Our target was a bacterial deacetylase of the PIG-L family. Its site lay along one face of a helix and spread onto the loop and strand that follow.

The target sequence: MSTILVIAPHPDDETLGCGGTLLRHKDNGDDIHWLIVTEMTVEHGFTQERINNREKEINEVANLYGFDSVSKLGFPTARLDTVPVEKLVQQIGETIHRIRPDIIYLPYPGDIHSDHKFVFESGLSCTKWFRYSYIKRILVYETLSETEFGINPSNIKFTPNVYVDITRYLDQKIEIMKVFKSEMGEYPFPRSDQAIKALSAYRGATSGFPFAESFMLIKEVM

The starting nanobody: QVQLVESGGGLVQPGGSLRLSCAASGFTFKDYRMYWVRQAPGKGPEWLSHMTGSERSTKYTDSVKGRFTISRDNAKNTLYLQMNSLKPDDTAVYYCVAKYLADPDKNYWGQGTQVTVSS

In silico complex, binder last:
Amino acid sequence: MSTILVIAPHPDDETLGCGGTLLRHKDNGDDIHWLIVTEMTVEHGFTQERINNREKEINEVANLYGFDSVSKLGFPTARLDTVPVEKLVQQIGETIHRIRPDIIYLPYPGDIHSDHKFVFESGLSCTKWFRYSYIKRILVYETLSETEFGINPSNIKFTPNVYVDITRYLDQKIEIMKVFKSEMGEYPFPRSDQAIKALSAYRGATSGFPFAESFMLIKEVM
Amino acid sequence: QVQLVESGGGLVQPGGSLRLSCAASGFTFKDYRMYWVRQAPGKGPEWLSHMTGSERSTKYTDSVKGRFTISRDNAKNTLYLQMNSLKPDDTAVYYCVAKYLADPDKNYWGQGTQVTVSS
Repeated sequence: MSTILVIAPHPDDETLGCGGTLLRHKDNGDDIHWLIVTEMTVEHGFTQERINNREKEINEVANLYGFDSVSKLGFPTARLDTVPVEKLVQQIGETIHRIRPDIIYLPYPGDIHSDHKFVFESGLSCTKWFRYSYIKRILVYETLSETEFGINPSNIKFTPNVYVDITRYLDQKIEIMKVFKSEMGEYPFPRSDQAIKALSAYRGATSGFPFAESFMLIKEVM
Repeated sequence: QVQLVESGGGLVQPGGSLRLSCAASGFTFKDYRMYWVRQAPGKGPEWLSHMTGSERSTKYTDSVKGRFTISRDNAKNTLYLQMNSLKPDDTAVYYCVAKYLADPDKNYWGQGTQVTVSS
């Protein structure tokens, strides 16, 4: 039994990158924990109706996965560049200490959405063995609609070296993603049933499964 | 009006069994993680078990693991605790607790039901 923490800049990133893998962890008897870094606020132009609907979506998704906890840091969405790095690191670190995870999933820093870079860097700062001795594996997930648009040629590319068979979980992943109604669209929109299945099939073909999710393993301590 | 009403407590001999129920109203039951918590005289609260609305996450503290079973019927808005192989140390007031995963301020407690295990 392992204790899993997925760190998502926004609600839905964890499902796009890790949805099948999270379901697989739960079926294997692991504890799964969800850290959401940002939120929508009226101050930054979101309607109260949209904010309320997102809370209901988060709760429904948490129940569908069977998440053992949900933590919300409340930083402003799309504005992590305005947040003192020290505060972001401190609050992520406090959550990690409370949960004591064996395995952490982080977003890919080369993603086009800048919040992903800040979450990756701050999350990685909370992994030194003498402060966080319980962390054994750190993986980075790709995010459909974000990773493939991170095309700066000076960036290290997303280069997966871990593949997880999600064949049994793909339909559930898609149904969970549909809870985030405003995030899904009709193909060729990248967050669509067809695009999610296509990425999973591509990673599956790379690894000998019908469908897979892929990750970059950054560190493992055995 | 949120209500959690526990029932099924009572006096039982060591080795016996009881089934506790918690009837919930005033909120959407399937959206809440449900807990059983007990408090023995002179001790702090002990969080025994919980179950999410999807029923994918079930947890037990070591003192009751293998003897107690948490379950829920979302159609009847009812939480259950089947307690087997009861011991004198299980004597306590048992509380039903409901928590909304996405909002930590939405926590509700029942009034409790007494369980006494004695020969």

All structures, and the direction of every change in binding, were computed and never checked by experiment. At the outset, the binder's CDR3 lay against target Glu55 and Asn59, while CDR1 and CDR2 gathered around target Asn63.

The first trial changed binder arginine 33 to lysine and tyrosine 100 to asparagine, and was predicted to be harmless. The hydrogen bond from position 33 moved from the backbone of target Phe67 to that of Asp68, and Lys33 added a backbone bond with target Asn63. Asn100 still touched target Asn59 but left Glu55. These shifts may have offset each other, and the start remained the working design.

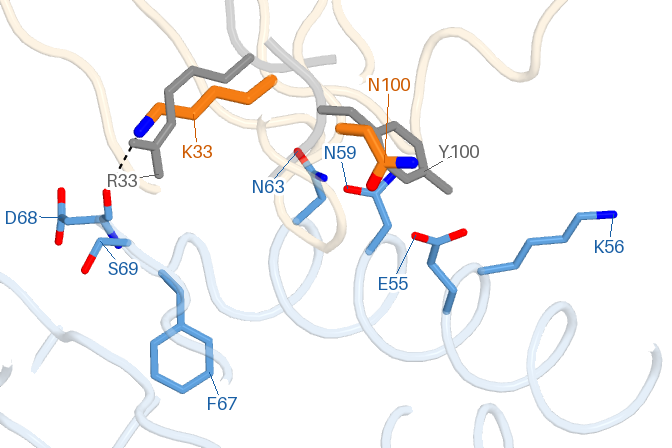
Arginine 33 to lysine and tyrosine 100 to asparagine, old side chains gray and new orange, with target residues including Glu55, Asn59 and Phe67 in blue. Each close-up shows one of several predicted models, with close polar atoms joined by dashes; the text counts only contacts that most of the models share.

Next came aspartate 31 to tyrosine with serine 54 to isoleucine, a large predicted loss. Both original residues had hydrogen-bonded with target Asn63. The variant could not be placed reliably, so crowding by the bulkier side chains was only a guess.

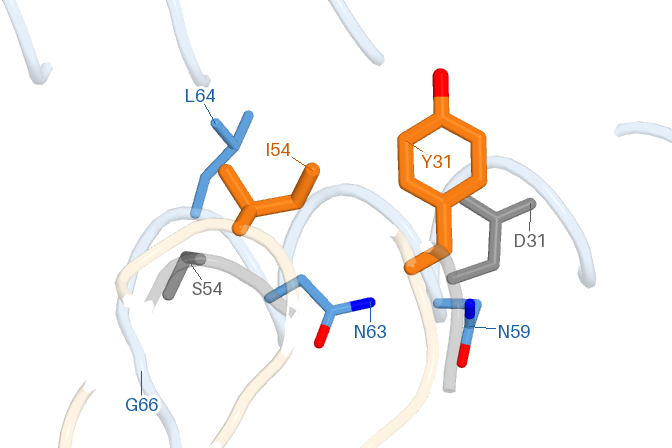
Aspartate 31 to tyrosine and serine 54 to isoleucine, overlaid on the earlier pose near target Asn59 and Asn63.

Changing aspartate 31 to glutamate and aspartate 103 to asparagine was predicted to improve binding. Binder Asp103 had sat near the similarly negative target Glu55, whereas neutral Asn103 hydrogen-bonded to it. Binder Glu31 kept a backbone bond with target Asn59 but not Asn63. Relief of repulsion was a plausible cause, though the substitutions came together. Both entered the working design.

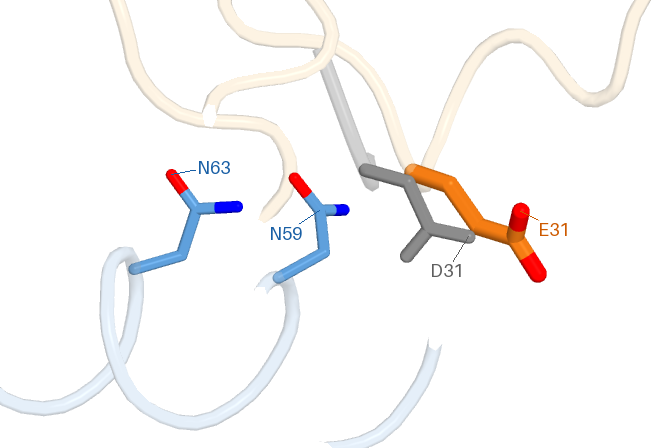
Aspartate 31 to glutamate, beside target Asn59 and Asn63.

With tyrosine 100 to aspartate and lysine 106 to histidine, the nanobody was expected to be a much weaker binder. Tyr100 had rested on target Glu55 and Asn59, and Lys106 had formed a salt bridge with that glutamate. No dependable pose emerged, but adding negative charge while removing positive charge could have caused repulsion there.

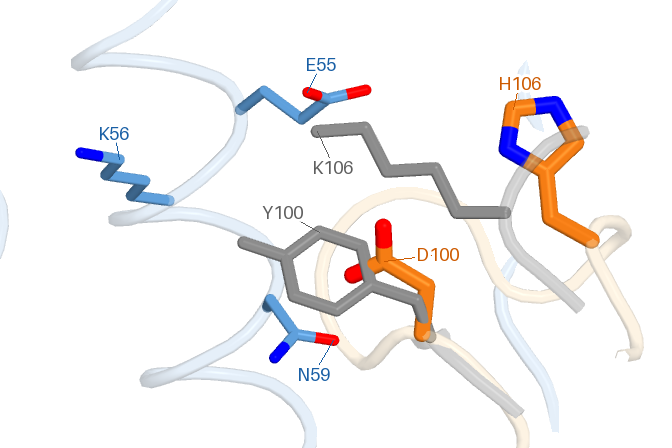
Tyrosine 100 to aspartate and lysine 106 to histidine, overlaid on the earlier pose near target Glu55 and Asn59.

The fifth trial, serine 57 to tyrosine, gave a predicted gain. The serine had lacked a lasting partner, while the tyrosine lay against target Lys26, Tyr65 and Gly66. Its ring apparently covered surface that a short side chain could not reach. Binder Leu101 also met target Val70. Tyr57 was carried forward.

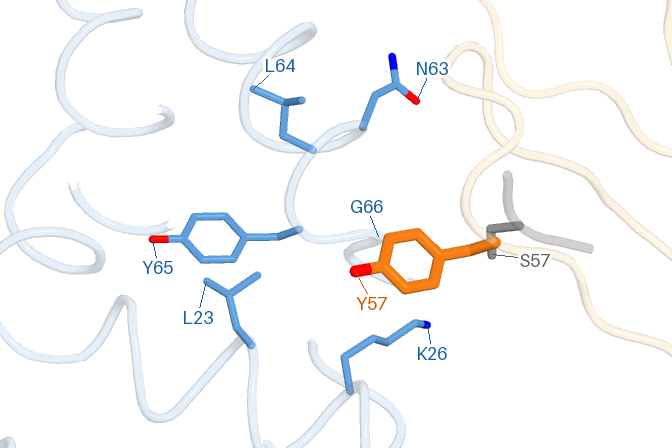
Serine 57 to tyrosine, with target Lys26, Tyr65 and Gly66.

Glycine 53 to valine with alanine 102 to serine left predicted binding about level. Val53 made fuller contact with target Asn63, and Ser102 bonded to the backbone of target Glu55. However, position 102 lost its backbone bond with target Asn59, and binder Leu101 left target Val70. Neither substitution was kept.

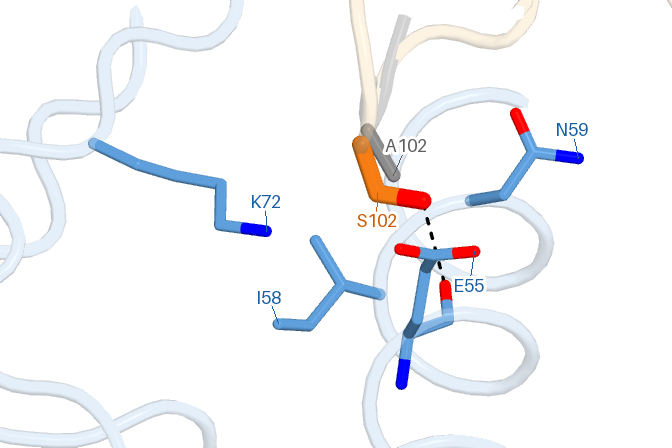
Alanine 102 to serine, among target Glu55, Ile58, Asn59 and Lys72.

Arginine 56 to histidine was predicted to be harmless. The arginine's hydrogen bond to the backbone of target Leu64 vanished without replacement, suggesting that it had contributed little. The working design retained arginine.

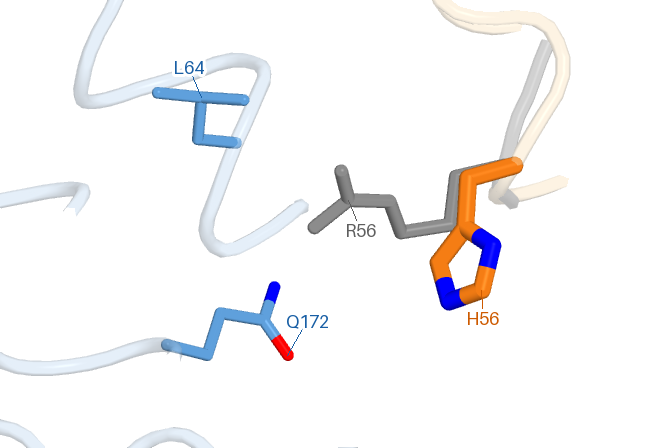
Arginine 56 to histidine, near target Leu64 and Gln172.

Tyrosine 100 to glutamate was predicted to impair binding severely. Glu100 stayed against target Asn59 but lost the ring's contact with target Glu55, which also lost its salt bridge to binder Lys106. Setting one carboxylate near another probably unsettled this patch.

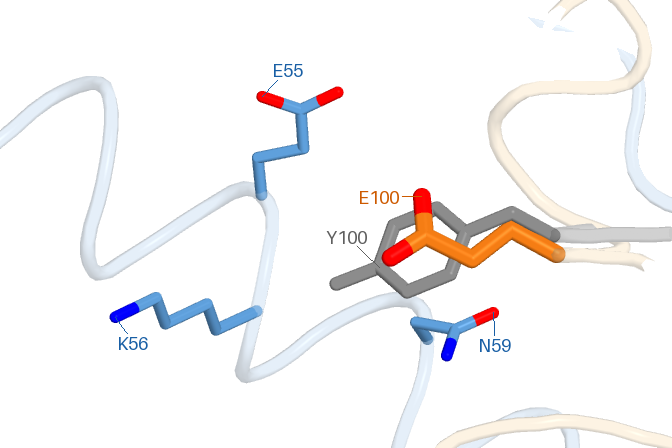
Tyrosine 100 to glutamate, with target Glu55, Lys56 and Asn59.

The ninth trial changed binder arginine 33 to glutamine and binder glutamate 55 to glycine, and was predicted to be helpful. Glutamine preserved the hydrogen bond to the backbone of target Phe67. Binder position 55 had no persistent contact before or after, but nearby Gly53 gained a backbone bond with target Asn63. Glycine may have let the loop settle, or glutamine may have fitted better. Both joined the working design.

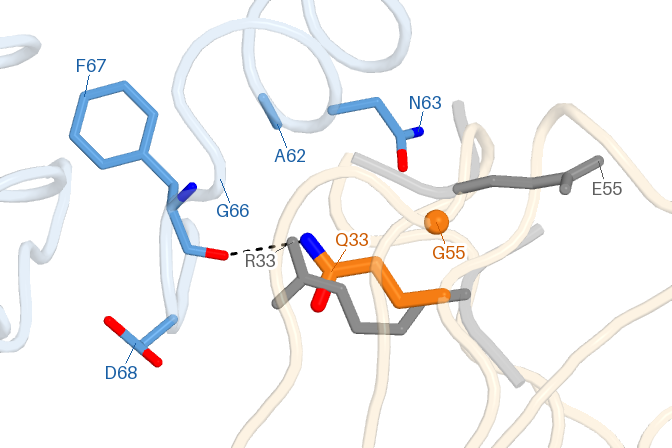
Binder arginine 33 to glutamine and glutamate 55 to glycine, near target Asn63 and Phe67.

Tyrosine 100 to asparagine, now on its own, brought a large predicted loss. Contact with target Glu55 again disappeared, and binder Glu31 and Ala102 lost backbone bonds with target Asn59. New contacts around target Asn63 evidently did not compensate. The first trial had tolerated this substitution, so its cost seemed to depend on the rest of the binder.

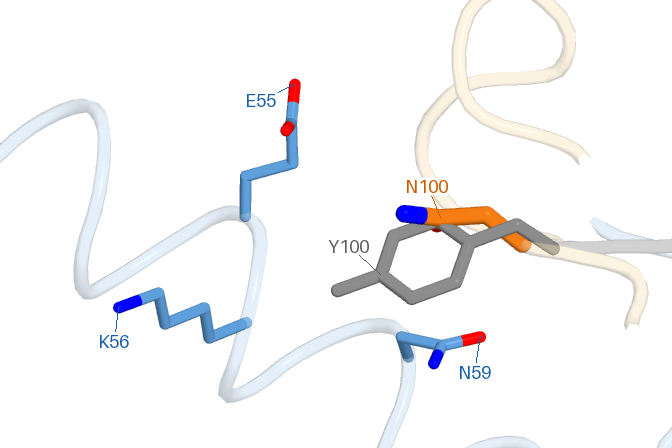
Tyrosine 100 to asparagine, with target Glu55, Lys56 and Asn59.

For glutamine 33 to threonine, the prediction was essentially unchanged. Threonine traded the bond to the backbone of target Phe67 for one to Asn63, apparently an even exchange. Gln33 stayed.

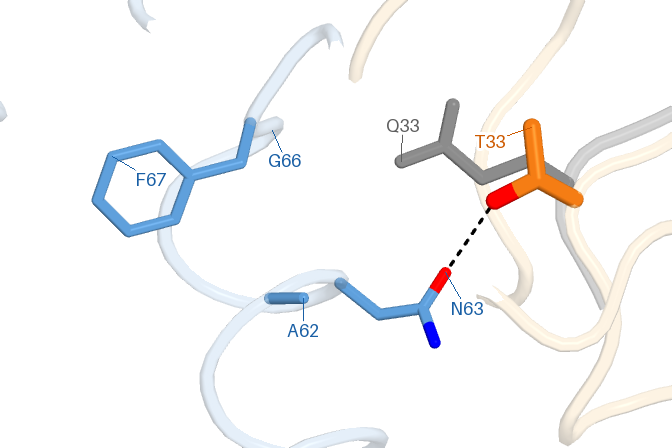
Glutamine 33 to threonine, near target Asn63 and Phe67.

Taking tyrosine 57 to serine and asparagine 103 to aspartate was predicted to be very harmful. Ser57 only grazed target Lys26, and Asp103 faced target Glu55 with a like charge in place of a hydrogen bond. Lost packing and renewed repulsion could both have contributed.

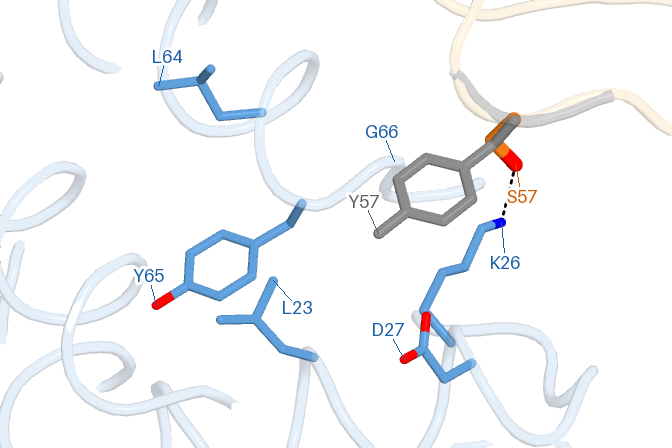
Tyrosine 57 to serine, with target Lys26, Tyr65 and Gly66.

The variant carrying glutamine 33 to arginine and tyrosine 57 to threonine was expected to be a far weaker binder. Arg33 still bonded to the backbone of target Phe67, but Thr57 found no stable contact, and binder Glu31 and Gly53 lost backbone bonds with target Asn63. Removing the ring was a likely factor, though this trial did not isolate it.

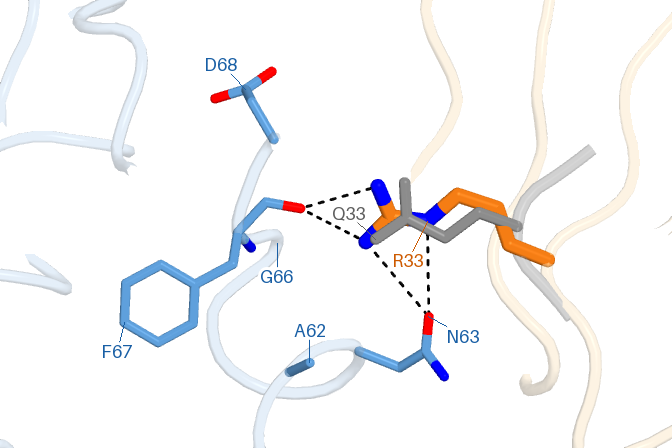
Glutamine 33 to arginine, near target Asn63 and Phe67.

Tyrosine 57 to phenylalanine with tyrosine 100 to arginine produced a large predicted loss. Phe57 kept the tyrosine's packing partners, and Arg100 formed a salt bridge with target Glu55. Yet binder Asn103 lost its hydrogen bond to that glutamate, and binder Gln33 its bond to target Phe67. The contacts pointed more toward position 100, without ruling out a role for the hydroxyl at 57.

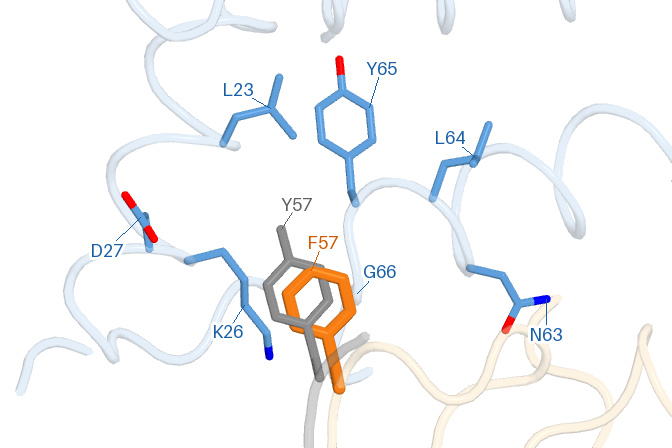
Tyrosine 57 to phenylalanine, with target Lys26, Tyr65 and Gly66.

Changing tyrosine 35 to arginine made little predicted difference. Either residue merely brushed target Asp68. Binder His50 gained a hydrogen bond to that aspartate, while Gln33 lost its bond to target Phe67. The substitution was not adopted.

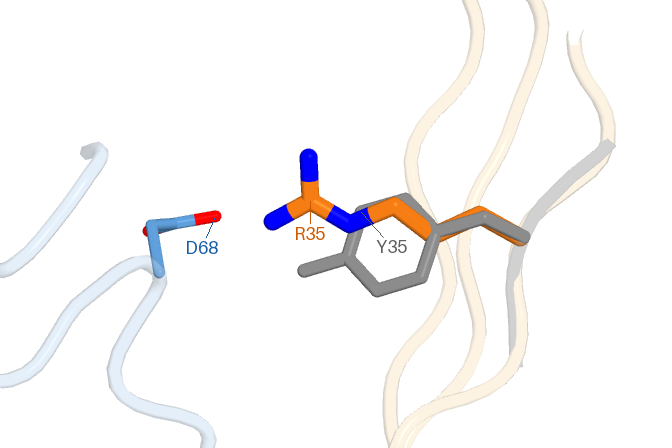
Tyrosine 35 to arginine, beside target Asp68.

Tyrosine 100 to phenylalanine with asparagine 103 to lysine was predicted to impair binding greatly. Phe100 still lay on target Glu55 and Asn59, and Lys103 formed a salt bridge with the glutamate, but binder Lys106 lost its own. Contacts with target Phe67 and Val70 also slipped. The lysines may have competed, or the missing hydroxyl may have mattered; the contacts did not settle which.

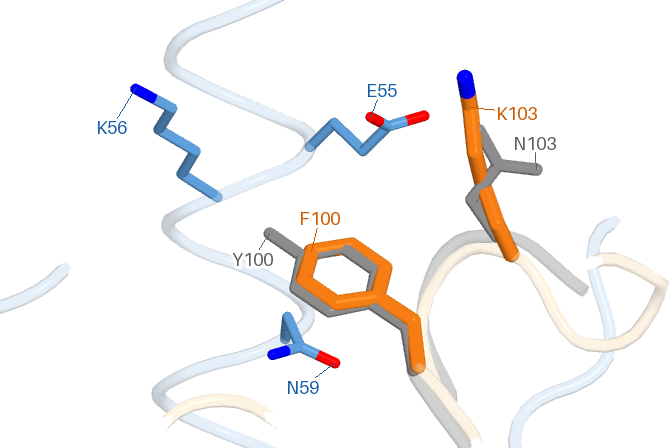
Tyrosine 100 to phenylalanine and asparagine 103 to lysine, with target Glu55, Lys56 and Asn59.

So the best design overall came from the ninth trial, carrying Glu31, Gln33, Gly55, Tyr57 and Asn103. Its interface was modelled with confidence, and it was expected to be a much stronger binder than the start.

Its sequence: QVQLVESGGGLVQPGGSLRLSCAASGFTFKEYQMYWVRQAPGKGPEWLSHMTGSGRYTKYTDSVKGRFTISRDNAKNTLYLQMNSLKPDDTAVYYCVAKYLANPDKNYWGQGTQVTVSS

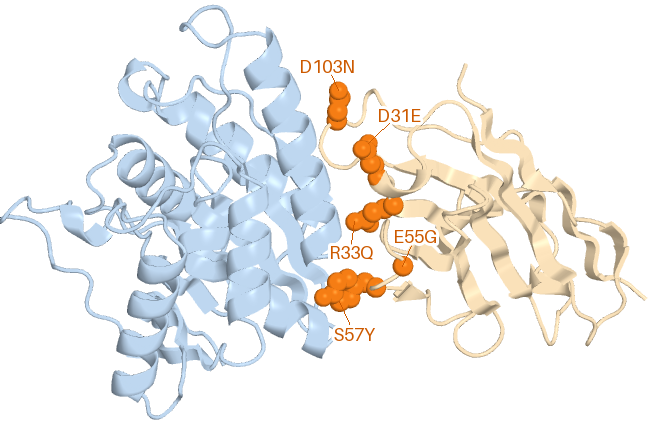
The final complex, target pale blue and binder pale orange, with side chains that differ from the start as orange spheres.

What, then, did this target want? Around target Glu55, the predictions favored a tyrosine at binder position 100, a neutral hydrogen-bonding side chain at 103 and a lysine at 106. Binder Leu101 and the small Ala102 supplied nonpolar packing and backbone bonds with target Asn59. At binder position 57, they favored an aromatic ring, with tyrosine best supported, against target Lys26, Tyr65 and Gly66. Binder Glu31 and Gly53 held target Asn63 through backbone bonds, binder Lys59 paired with target Asp31, and binder position 33 accepted glutamine or threonine.

The predictions argued against acidic side chains near target Glu55, against shrinking binder Tyr57 or replacing Tyr100, and against adding bulk at binder positions 31 and 54 together. They also gave no reward to variants that gained a salt bridge while losing the contacts around it.